# An antibody Fv against a DUF4351 protein from Moorena

The surface covered by this binder was mostly helical, a mix of acidic and amide side chains with a few nonpolar ones, ending in a basic C-terminal tail. It belonged to a DUF4351 domain-containing protein from Moorena, and the sequence used may be just one domain. All structures and binding changes described here came from computation, and none was observed in an experiment.

Target: MQESVVYQRIIRQGLEQGKRNEVKLIIRLLNRRLGQINPQLQNQIEELSFDQLEDLGEALLDFETEVDLTNWLHQFRDK

Starting Fv: VH: EVQLQQSGPELVKPGASVKISCKASGYTLKYDLFNWMKQSPEKSLEWIGEINPKTEKTTDNQKFKAKATLTVDKSSSTAYMQLKSLTSEDSAVYYCARGIFVYWGQGTSVTVSS VL: DIVLTQSPASLAVSLGQRATISCRASESVDYKGTQDLQWYQQKPGQPPKVLIYAATNLFSGVPARFSGSGSGTDFSLNIHPVEEDDIAMYFCQQYHKSPYTFGGGTKLEIK

Predicted complex (target, then binder):
């Protein structure tokens, strides 16, 4: 059976939707934990990998301030 | 409250080595990097390097790569910096800090004297 | 390396007036809309204390008379009104690109 361009597009769209839903959940949790977070930080969260988003979901339970989020995000920067 | 407690002052001879400790206590995030800085008299602060306490991976300022070795003890939340082949130019106050430099230790004075 | 140039090197200000400290970076410290620049106060015998993170955000517990502004390469720390407790050294610092670097410092005095 040929792997069609349509089939590969559906898989990619499904993965992208799953990531968007997880980003929404993470941002809701962060807003509840820290209050409304800076929009530029939200943009950075949207660019995380699925694994990094899950790691953030666990780490945010320990956050007390927005600086903790900024600090956590910085660790994944190219150095 | 978050505290970073550094080891005490060091008075040493040229050519010696020292190992400075930095112990984190209180409500510290376990993922925060340890950073190390040098402050010489009448000079600006210089970043030496960082160590990830989870992975033990380091990122070093090339200027200090031959001078400083960064390590960490995961079980005690303690970071170490070893300075080797000390000269008078290494006399300074050395600081540790966590994360993006929010929590700082009290500093460790190193004096290199004949 | 990103060089941070602070000016002035020292500054004397009357109580109640405005102090403005400049920090210029040799390269942009903008990361996706956030500015990787931090301001510190350091009093003699003490470690630096963070005042402003991400160029403009007041750190918890820091008085509102401190403020930060700027983006890209040009940044300012403002203190208004200046109080006696503000006598200190002030540093900017970038955490955008390794090696992370600090400005040369600005000494604030009350005249």
């Amino acid at each position: 059976m040929q792997e069609s361009v349509v089939y590969q597009r559906i898989i990619r769209q499904g993965l992208e939707q799953g990531k968007r839903n997880e980003v929404k959940l993470i941002i809701r949790l962060l807003n509840r934990r820290l209050g409304q977070i800076n929009p530029q930080l939200q943009n950075q969260i949207e660019e995380l990998s699925f694994d990094q988003l899950e790691d953030l979901g666990e780490a945010l339970l320990d956050f007390e301030t927005e600086v903790d989020l900024t600090n956590w995000l910085h660790q994944f920067r190219d150095k | 409250e978050v505290q970073l407690q550094q080891s005490g002052p060091e008075l040493v001879k040229p050519g010696a080595s020292v190992k400075i400790s930095c112990k984190a206590s209180g409500y510290t995030l376990k993922y925060d990097l340890f950073n190390w800085m040098k402050q010489s008299p009448e000079k600006s602060l210089e970043w030496i390097g960082e160590i990830n306490p989870k992975t033990e991976k380091t990122t070093d300022n090339q200027k200090f790569k031959a001078k400083a070795t960064l390590t960490v003890d995961k079980s005690s939340s303690t970071a170490y910096m070893q300075l080797k082949s000390l000269t008078s130019e290494d006399s300074a106050v050395y600081y540790c800090a966590r994360g993006i430099f929010v929590y700082w230790g009290q500093g460790t004075s190193v004096t290199v004297s004949s | 390396d990103i060089v941070l140039t602070q000016s002035p090197a020292s500054l004397a200000v009357s109580l109640g007036q405005r102090a403005t400290i400049s920090c210029r970076a040799s390269e942009s410290v903008d990361y996706k809309g956030t500015q990787d620049l931090q301001w510190y106060q350091q009093k003699p015998g003490q470690p630096p204390k963070v005042l402003i993170y991400a160029a403009t955000n007041l750190f918890s517990g820091v008085p509102a008379r401190f403020s930060g502004s700027g983006s890209g390469t040009d940044f300012s720390l403002n203190i208004h009104p200046v109080e006696e407790d503000d006598i200190a050294m002030y540093f900017c610092q970038q955490y955008h690109k390794s090696p992370y670097t600090f400005g040369g410092g600005t000494k604030l005095e009350i005249k």

Binder residues carry H: for the heavy chain or L: for the light chain, while residues without a prefix belong to the target. Numbering runs sequentially along each chain. Each trial was built on the baseline, the best design up to that point.

## The light-chain loops and their neighbors

The first trial, L:Ser98Gly, removed a CDR-L3 side chain that only grazed Lys79. The prediction flagged it as probably indistinguishable from the baseline, and it was not kept. Glycine made no lasting contact, while H:Val102 settled against Val67. The serine apparently contributed little.

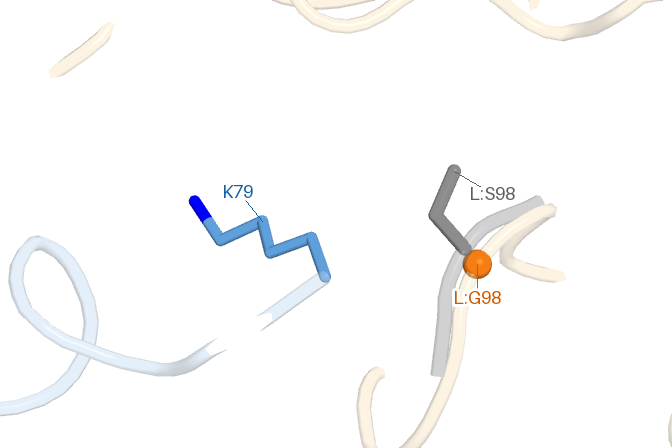
L:Ser98Gly near Lys79, with the old side chain gray, the new one orange and target residues blue, as in all the close-ups. These views use one predicted model apiece and draw its polar contacts as dashes; some don't hold up in repeat predictions, and the text doesn't count them.

L:Tyr31Glu/L:Tyr100Ser replaced two aromatic rings, the first lying against Gln44 and Arg77 from CDR-L1, the second against His74 from CDR-L3. The pair likely made a far poorer binder than the baseline. The Fv could no longer be placed reliably on the target. Tyrosine offers a broad face to flat groups such as guanidinium and imidazole, so losing both rings plausibly removed too much support.

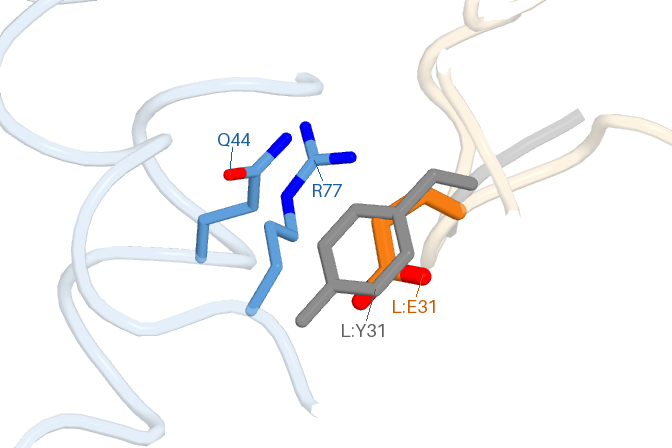
L:Tyr31Glu beside Gln44 and Arg77.

H:Tyr27Arg/L:Tyr31Asp changed a CDR-H1 tyrosine that brushed Glu64, along with the same ring over Gln44 and Arg77. In terms of predicted binding, this was a step backward. H:Arg27 formed salt bridges with Glu64 and Asp68, and L:Asp31 formed one with Arg77. However, L:Asp31 did not reach Gln44, L:Thr34 left Gln40, and L:Tyr95 lost its backbone hydrogen bond to His74. Exposed charge pairs compete with water and may not have repaid the lost packing.

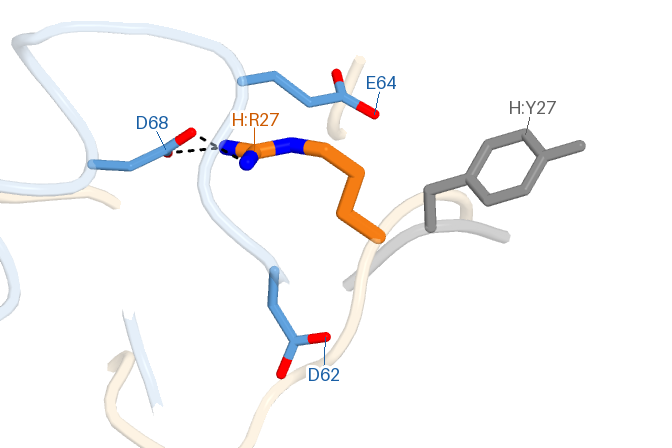
H:Tyr27Arg with Asp62, Glu64 and Asp68.

## CDR-H1 and its light-chain partners

H:Tyr31Trp/L:Ser98Val enlarged a CDR-H1 ring resting on Ala59 and Trp72 and replaced the serine at the fringe of Lys79. The variant was predicted to leave the Fv better able to bind, and it became the baseline. The indole lay against Asn71, Trp72 and Gln75, the valine packed against Lys79, and H:Val102 met Val67. A wider ring and a nonpolar partner for the lysine's hydrocarbon stem could each have helped, but their shares were not separated.

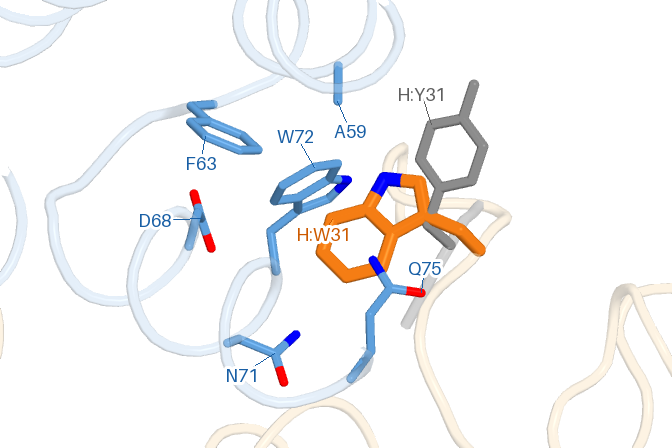
H:Tyr31Trp among Ala59, Asn71, Trp72 and Gln75.

H:Leu33Asp/L:Phe59Trp altered a CDR-H1 leucine just within reach of Lys79 and a CDR-L2 phenylalanine lying on Val67. If tested, the pair was expected to come out ahead of the baseline, and both mutations were carried forward. H:Asp33 formed a salt bridge with Lys79, and L:Trp59 covered Thr65 as well as Val67. Either could have driven the gain, since each added an interaction without giving up an established one.

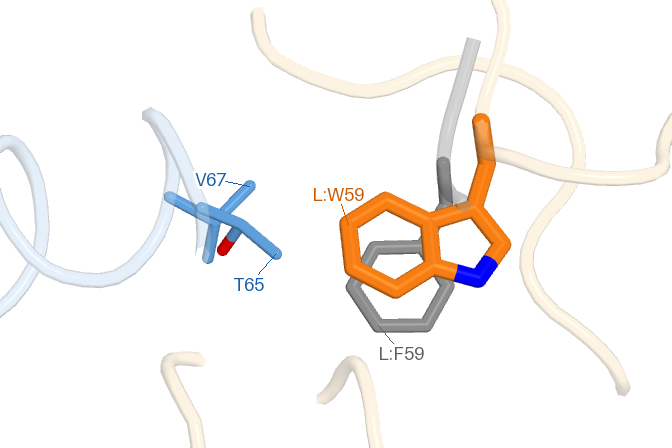
L:Phe59Trp against Thr65 and Val67.

H:Trp31Ser/L:Thr34Ile changed the indole over Asn71, Trp72 and Gln75, plus a CDR-L1 threonine that touched Gln40 and Leu41 and hydrogen-bonded to Gln44. With these mutations, the modelled association seemed to deteriorate. Serine only skimmed Gln75. Isoleucine kept the threonine's packing but had no hydroxyl for the hydrogen bond, and L:Lys32 also slipped off Gln44. The loss of aromatic surface, the weaker hold on Gln44 or both were probably responsible.

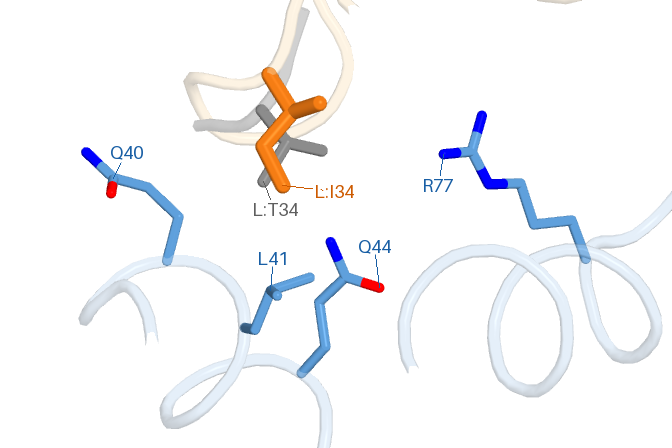
L:Thr34Ile with Gln40, Leu41, Gln44 and Arg77.

H:Asp32Leu/L:Tyr53Leu replaced a CDR-H1 aspartate hydrogen-bonded to Asn71 and a framework tyrosine that hydrogen-bonded to Glu66 and leaned on Val67. The model flagged the pair as probably no different from the baseline, which stayed in place. H:Leu32 rested against Asn71, while L:Leu53 found no regular partner. H:Asp33 and H:Glu50 lost their salt bridges to Lys79, and H:Ile100 its packing on Asn71. New hydrogen bonds, from H:Tyr27 to Asp68 and a backbone one between H:Trp31 and Gln75, may have compensated.

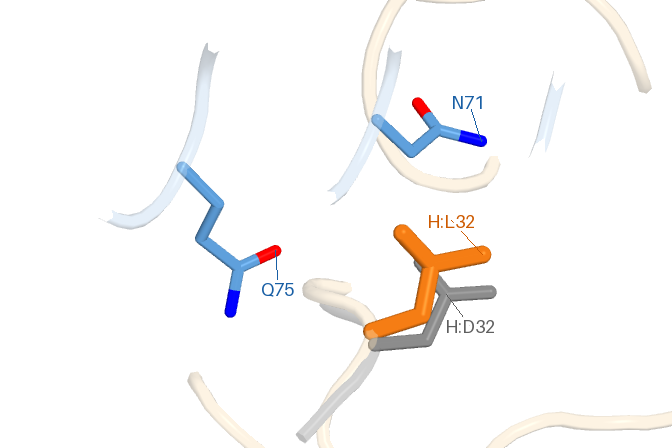
H:Asp32Leu near Asn71 and Gln75.

## Around Asn71, His74 and Lys79

L:Tyr100Leu changed a ring that in this baseline made only glancing contact with His74 and Lys79. This single mutation likely gave a much poorer binder. Leucine held no target contact and the pose shifted, separating H:Leu29 from Asp62, and H:Trp31 and H:Asp32 from Asn71. The tyrosine's light contacts did not explain so large a loss. It may have braced the loops where the two variable domains meet, which would also fit the earlier result with serine here.

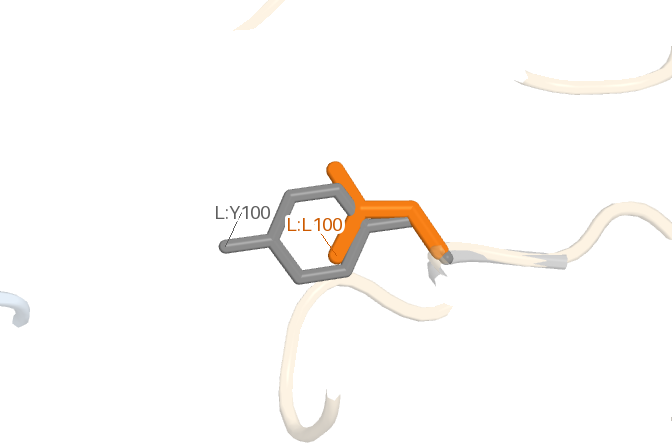
L:Tyr100Leu with the old binder laid onto the new pose, and no target residue near enough to draw.

H:Glu50Gly/H:Thr59Ala trimmed two CDR-H2 residues, a glutamate packed against and salt-bridged to Lys79 and a threonine at that lysine's edge. For predicted binding, this was a setback relative to the baseline. Glycine lost the contact, alanine stayed as marginal as threonine, and H:Ile100 regained a backbone hydrogen bond to Asn71. Removing the glutamate was the likelier cause, although glycine's flexibility may have mattered alongside the missing charge, since an earlier variant had lost this bridge at no net predicted cost.

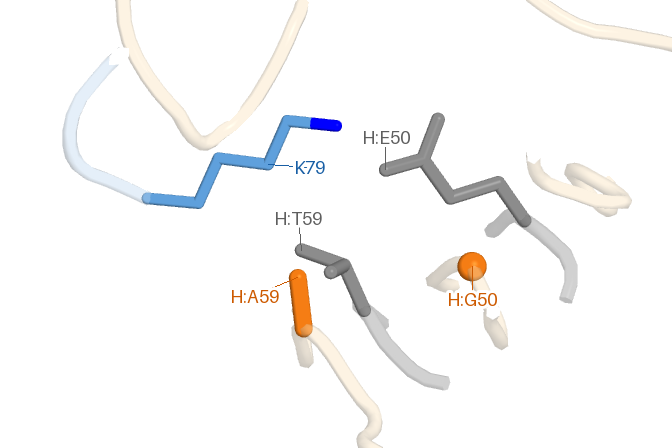
H:Glu50Gly/H:Thr59Ala beside Lys79.

H:Asp32Asn/H:Val102Tyr neutralized the aspartate bonded to Asn71 and enlarged a CDR-H3 valine that now just reached Val67. The variant was predicted to leave the Fv less able to bind. H:Asn32 scarcely met Asn71, while H:Tyr102 lay against both Val67 and Asn71. H:Ile100 again gained its backbone bond to Asn71, and L:Lys32 left Gln44. Because leucine had been tolerated at heavy position 32 in another pairing, crowding by the tyrosine was a reasonable but unproven explanation.

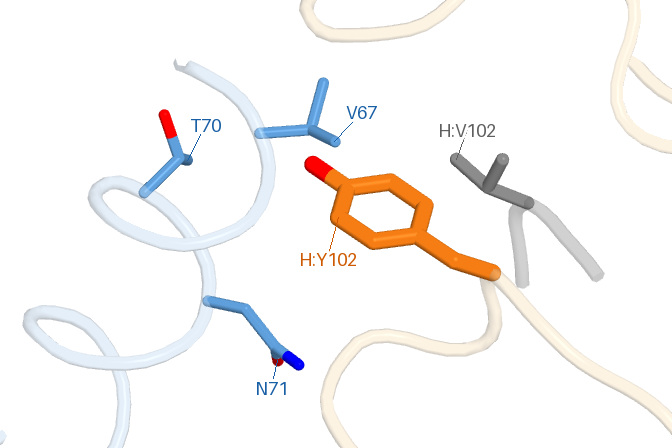
H:Val102Tyr with Val67, Thr70 and Asn71.

## CDR-L1 and the Gln40 to Glu47 helix

L:Asp36Tyr/L:Asn57Lys replaced the CDR-L1 aspartate salt-bridged to Arg77 and a CDR-L2 asparagine on the margin of Glu66. In a test, the pair would be expected to fall behind the baseline. The tyrosine hydrogen-bonded to Gln44 and lay against His74 and Arg77, and L:His96 gained hydrogen bonds to Arg77. The lysine only brushed Asn38 and Glu66. The added contacts apparently could not replace a carboxylate matched to the arginine, though the lysine may have carried a cost too.

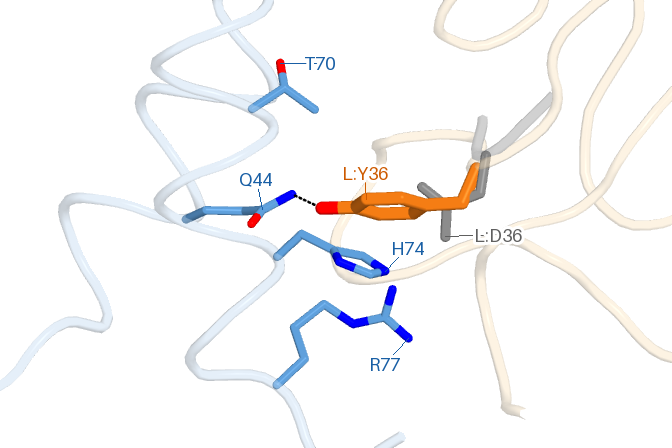
L:Asp36Tyr among Gln44, Thr70, His74 and Arg77.

L:Gly33Ile/L:Val98Gly added bulk at a CDR-L1 glycine close to Gln40 and removed the valine packed against Lys79. With this pair, predicted association seemed to deteriorate sharply. No dependable arrangement of the complex emerged. Glycine at light position 98 had been harmless in the starting design, which pointed toward L:Ile33, perhaps because the loop needed a backbone shape that glycine adopts easily. Losing the valine's contact could have added to the damage.

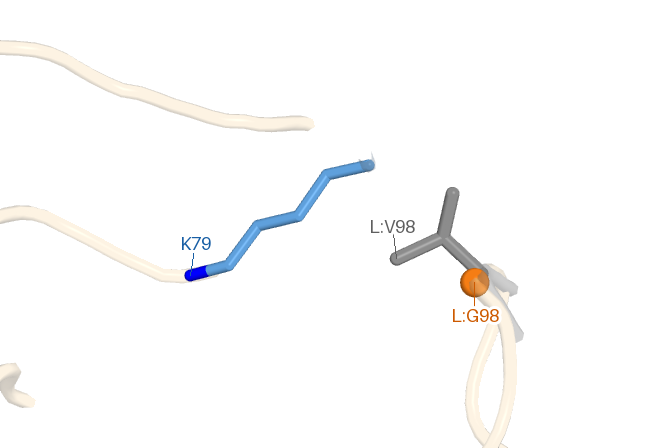
L:Val98Gly near Lys79, with the variant laid onto the earlier design's pose.

H:Tyr27Val/L:Lys32Gln changed a tyrosine then without a stable target contact and a CDR-L1 lysine that lay along Gln44 and Glu47, forming a salt bridge with the latter. The model flagged the pair as probably much looser than the baseline. Valine touched Glu64, and glutamine kept Gln44 but lost Glu47. That salt bridge may have anchored one end of the interface. Alternatively, H:Tyr27 may have supported its own loop, as both variants replacing it were predicted to bind less well.

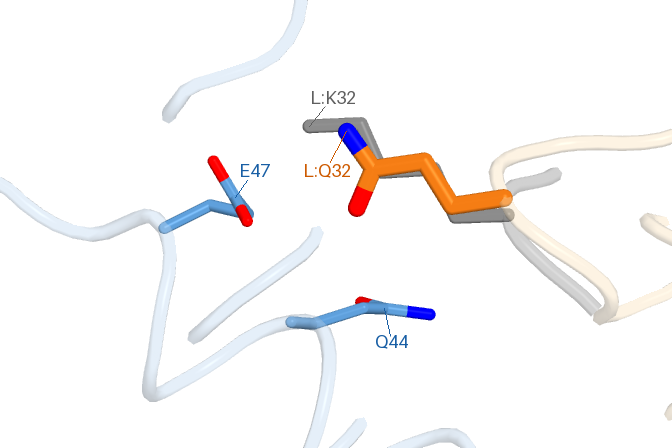
L:Lys32Gln beside Gln44 and Glu47.

## The heavy-chain loops and the acidic patch

H:Leu29Phe replaced a CDR-H1 leucine lying against Asp62 and Asp68. The resulting Fv was likely a better binder, and it became the baseline. The phenylalanine itself had no persistent target contact. Instead, H:Thr28 packed against Asp62 and hydrogen-bonded to it, and H:Trp31 reached Glu58, while Asn71 lost contacts with H:Trp31, H:Asp32 and H:Ile100. The ring probably acted indirectly, reseating the loop so that a hydroxyl met Asp62 in place of a nonpolar side chain.

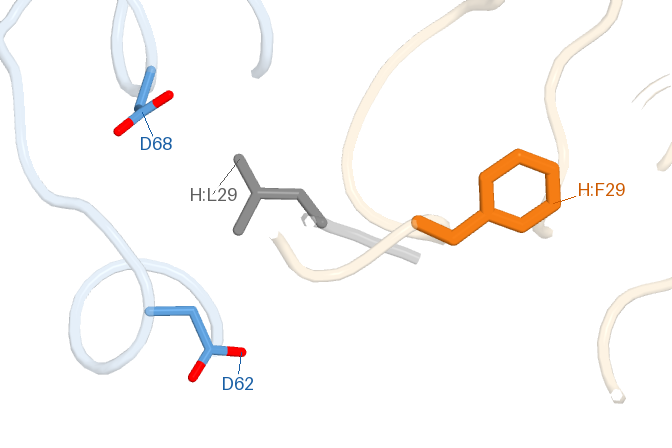
H:Leu29Phe with Asp62 and Asp68.

H:Lys54Gly/H:Phe101Met removed a CDR-H2 lysine salt-bridged to Asp55 and changed a CDR-H3 phenylalanine that stood clear of the target. In predicted binding this was neither a gain nor a loss, and the baseline was retained. Neither new residue engaged the target, suggesting that the bridge to Asp55 was worth little.

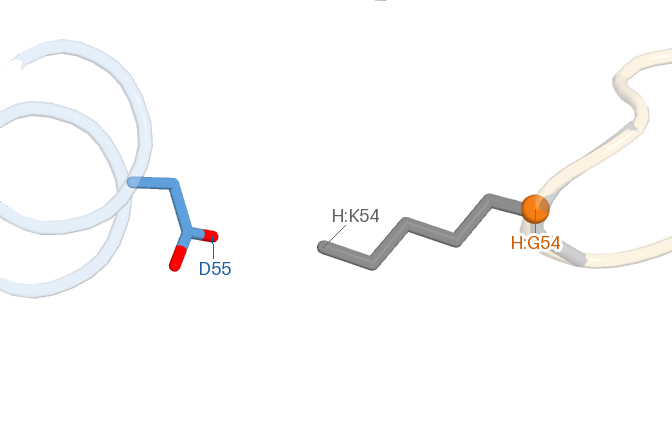
H:Lys54Gly near Asp55.

## What this target wants from a binder

The best design carried H:Leu29Phe/H:Tyr31Trp/H:Leu33Asp and L:Phe59Trp/L:Ser98Val. It was predicted to bind far better than the starting Fv, with a confidently modelled interface.

Final Fv: VH: EVQLQQSGPELVKPGASVKISCKASGYTFKWDDFNWMKQSPEKSLEWIGEINPKTEKTTDNQKFKAKATLTVDKSSSTAYMQLKSLTSEDSAVYYCARGIFVYWGQGTSVTVSS VL: DIVLTQSPASLAVSLGQRATISCRASESVDYKGTQDLQWYQQKPGQPPKVLIYAATNLWSGVPARFSGSGSGTDFSLNIHPVEEDDIAMYFCQQYHKVPYTFGGGTKLEIK

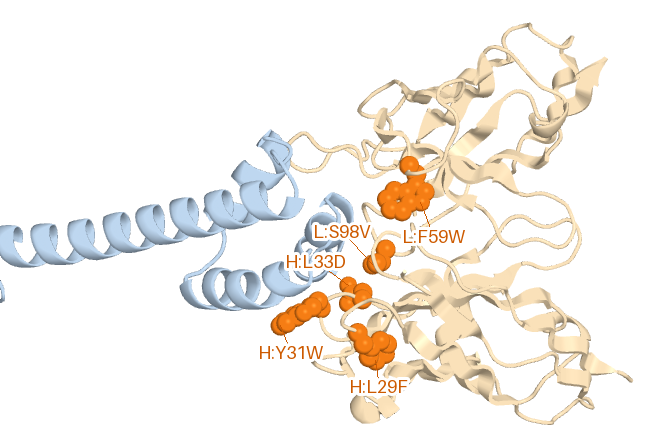
The whole final complex, with the target pale blue, the binder pale orange and side chains that differ from the start as orange spheres.

The predictions favored broad aromatic faces, with H:Trp31 over Glu58, Ala59, Asp62 and Trp72, L:Trp59 on Val67, and L:Tyr31 against Gln44 and Arg77. L:Tyr100 by His74 and H:Phe29 in CDR-H1 had the clearest individual support, and both seemed to work largely by positioning their neighbors. In the middle, H:Ile100 and L:Tyr95 held Asn71 and His74 through backbone hydrogen bonds.

The favored designs also matched particular charges. Lys79 was met by the acids H:Asp33 and H:Glu50 and the small nonpolar L:Val98, Arg77 by L:Asp36, and Glu47 by L:Lys32. Most of these preferences came from paired mutations and remained inferences.

The predictions argued against trading the contacting aromatic rings at heavy 31, light 31 and light 100 for small or acidic residues, stripping the charged partners of Glu47, Arg77 and Lys79, and, more tentatively, adding bulk at L:Gly33 or H:Val102. Extra salt bridges or contacts alone did not reliably improve predicted binding.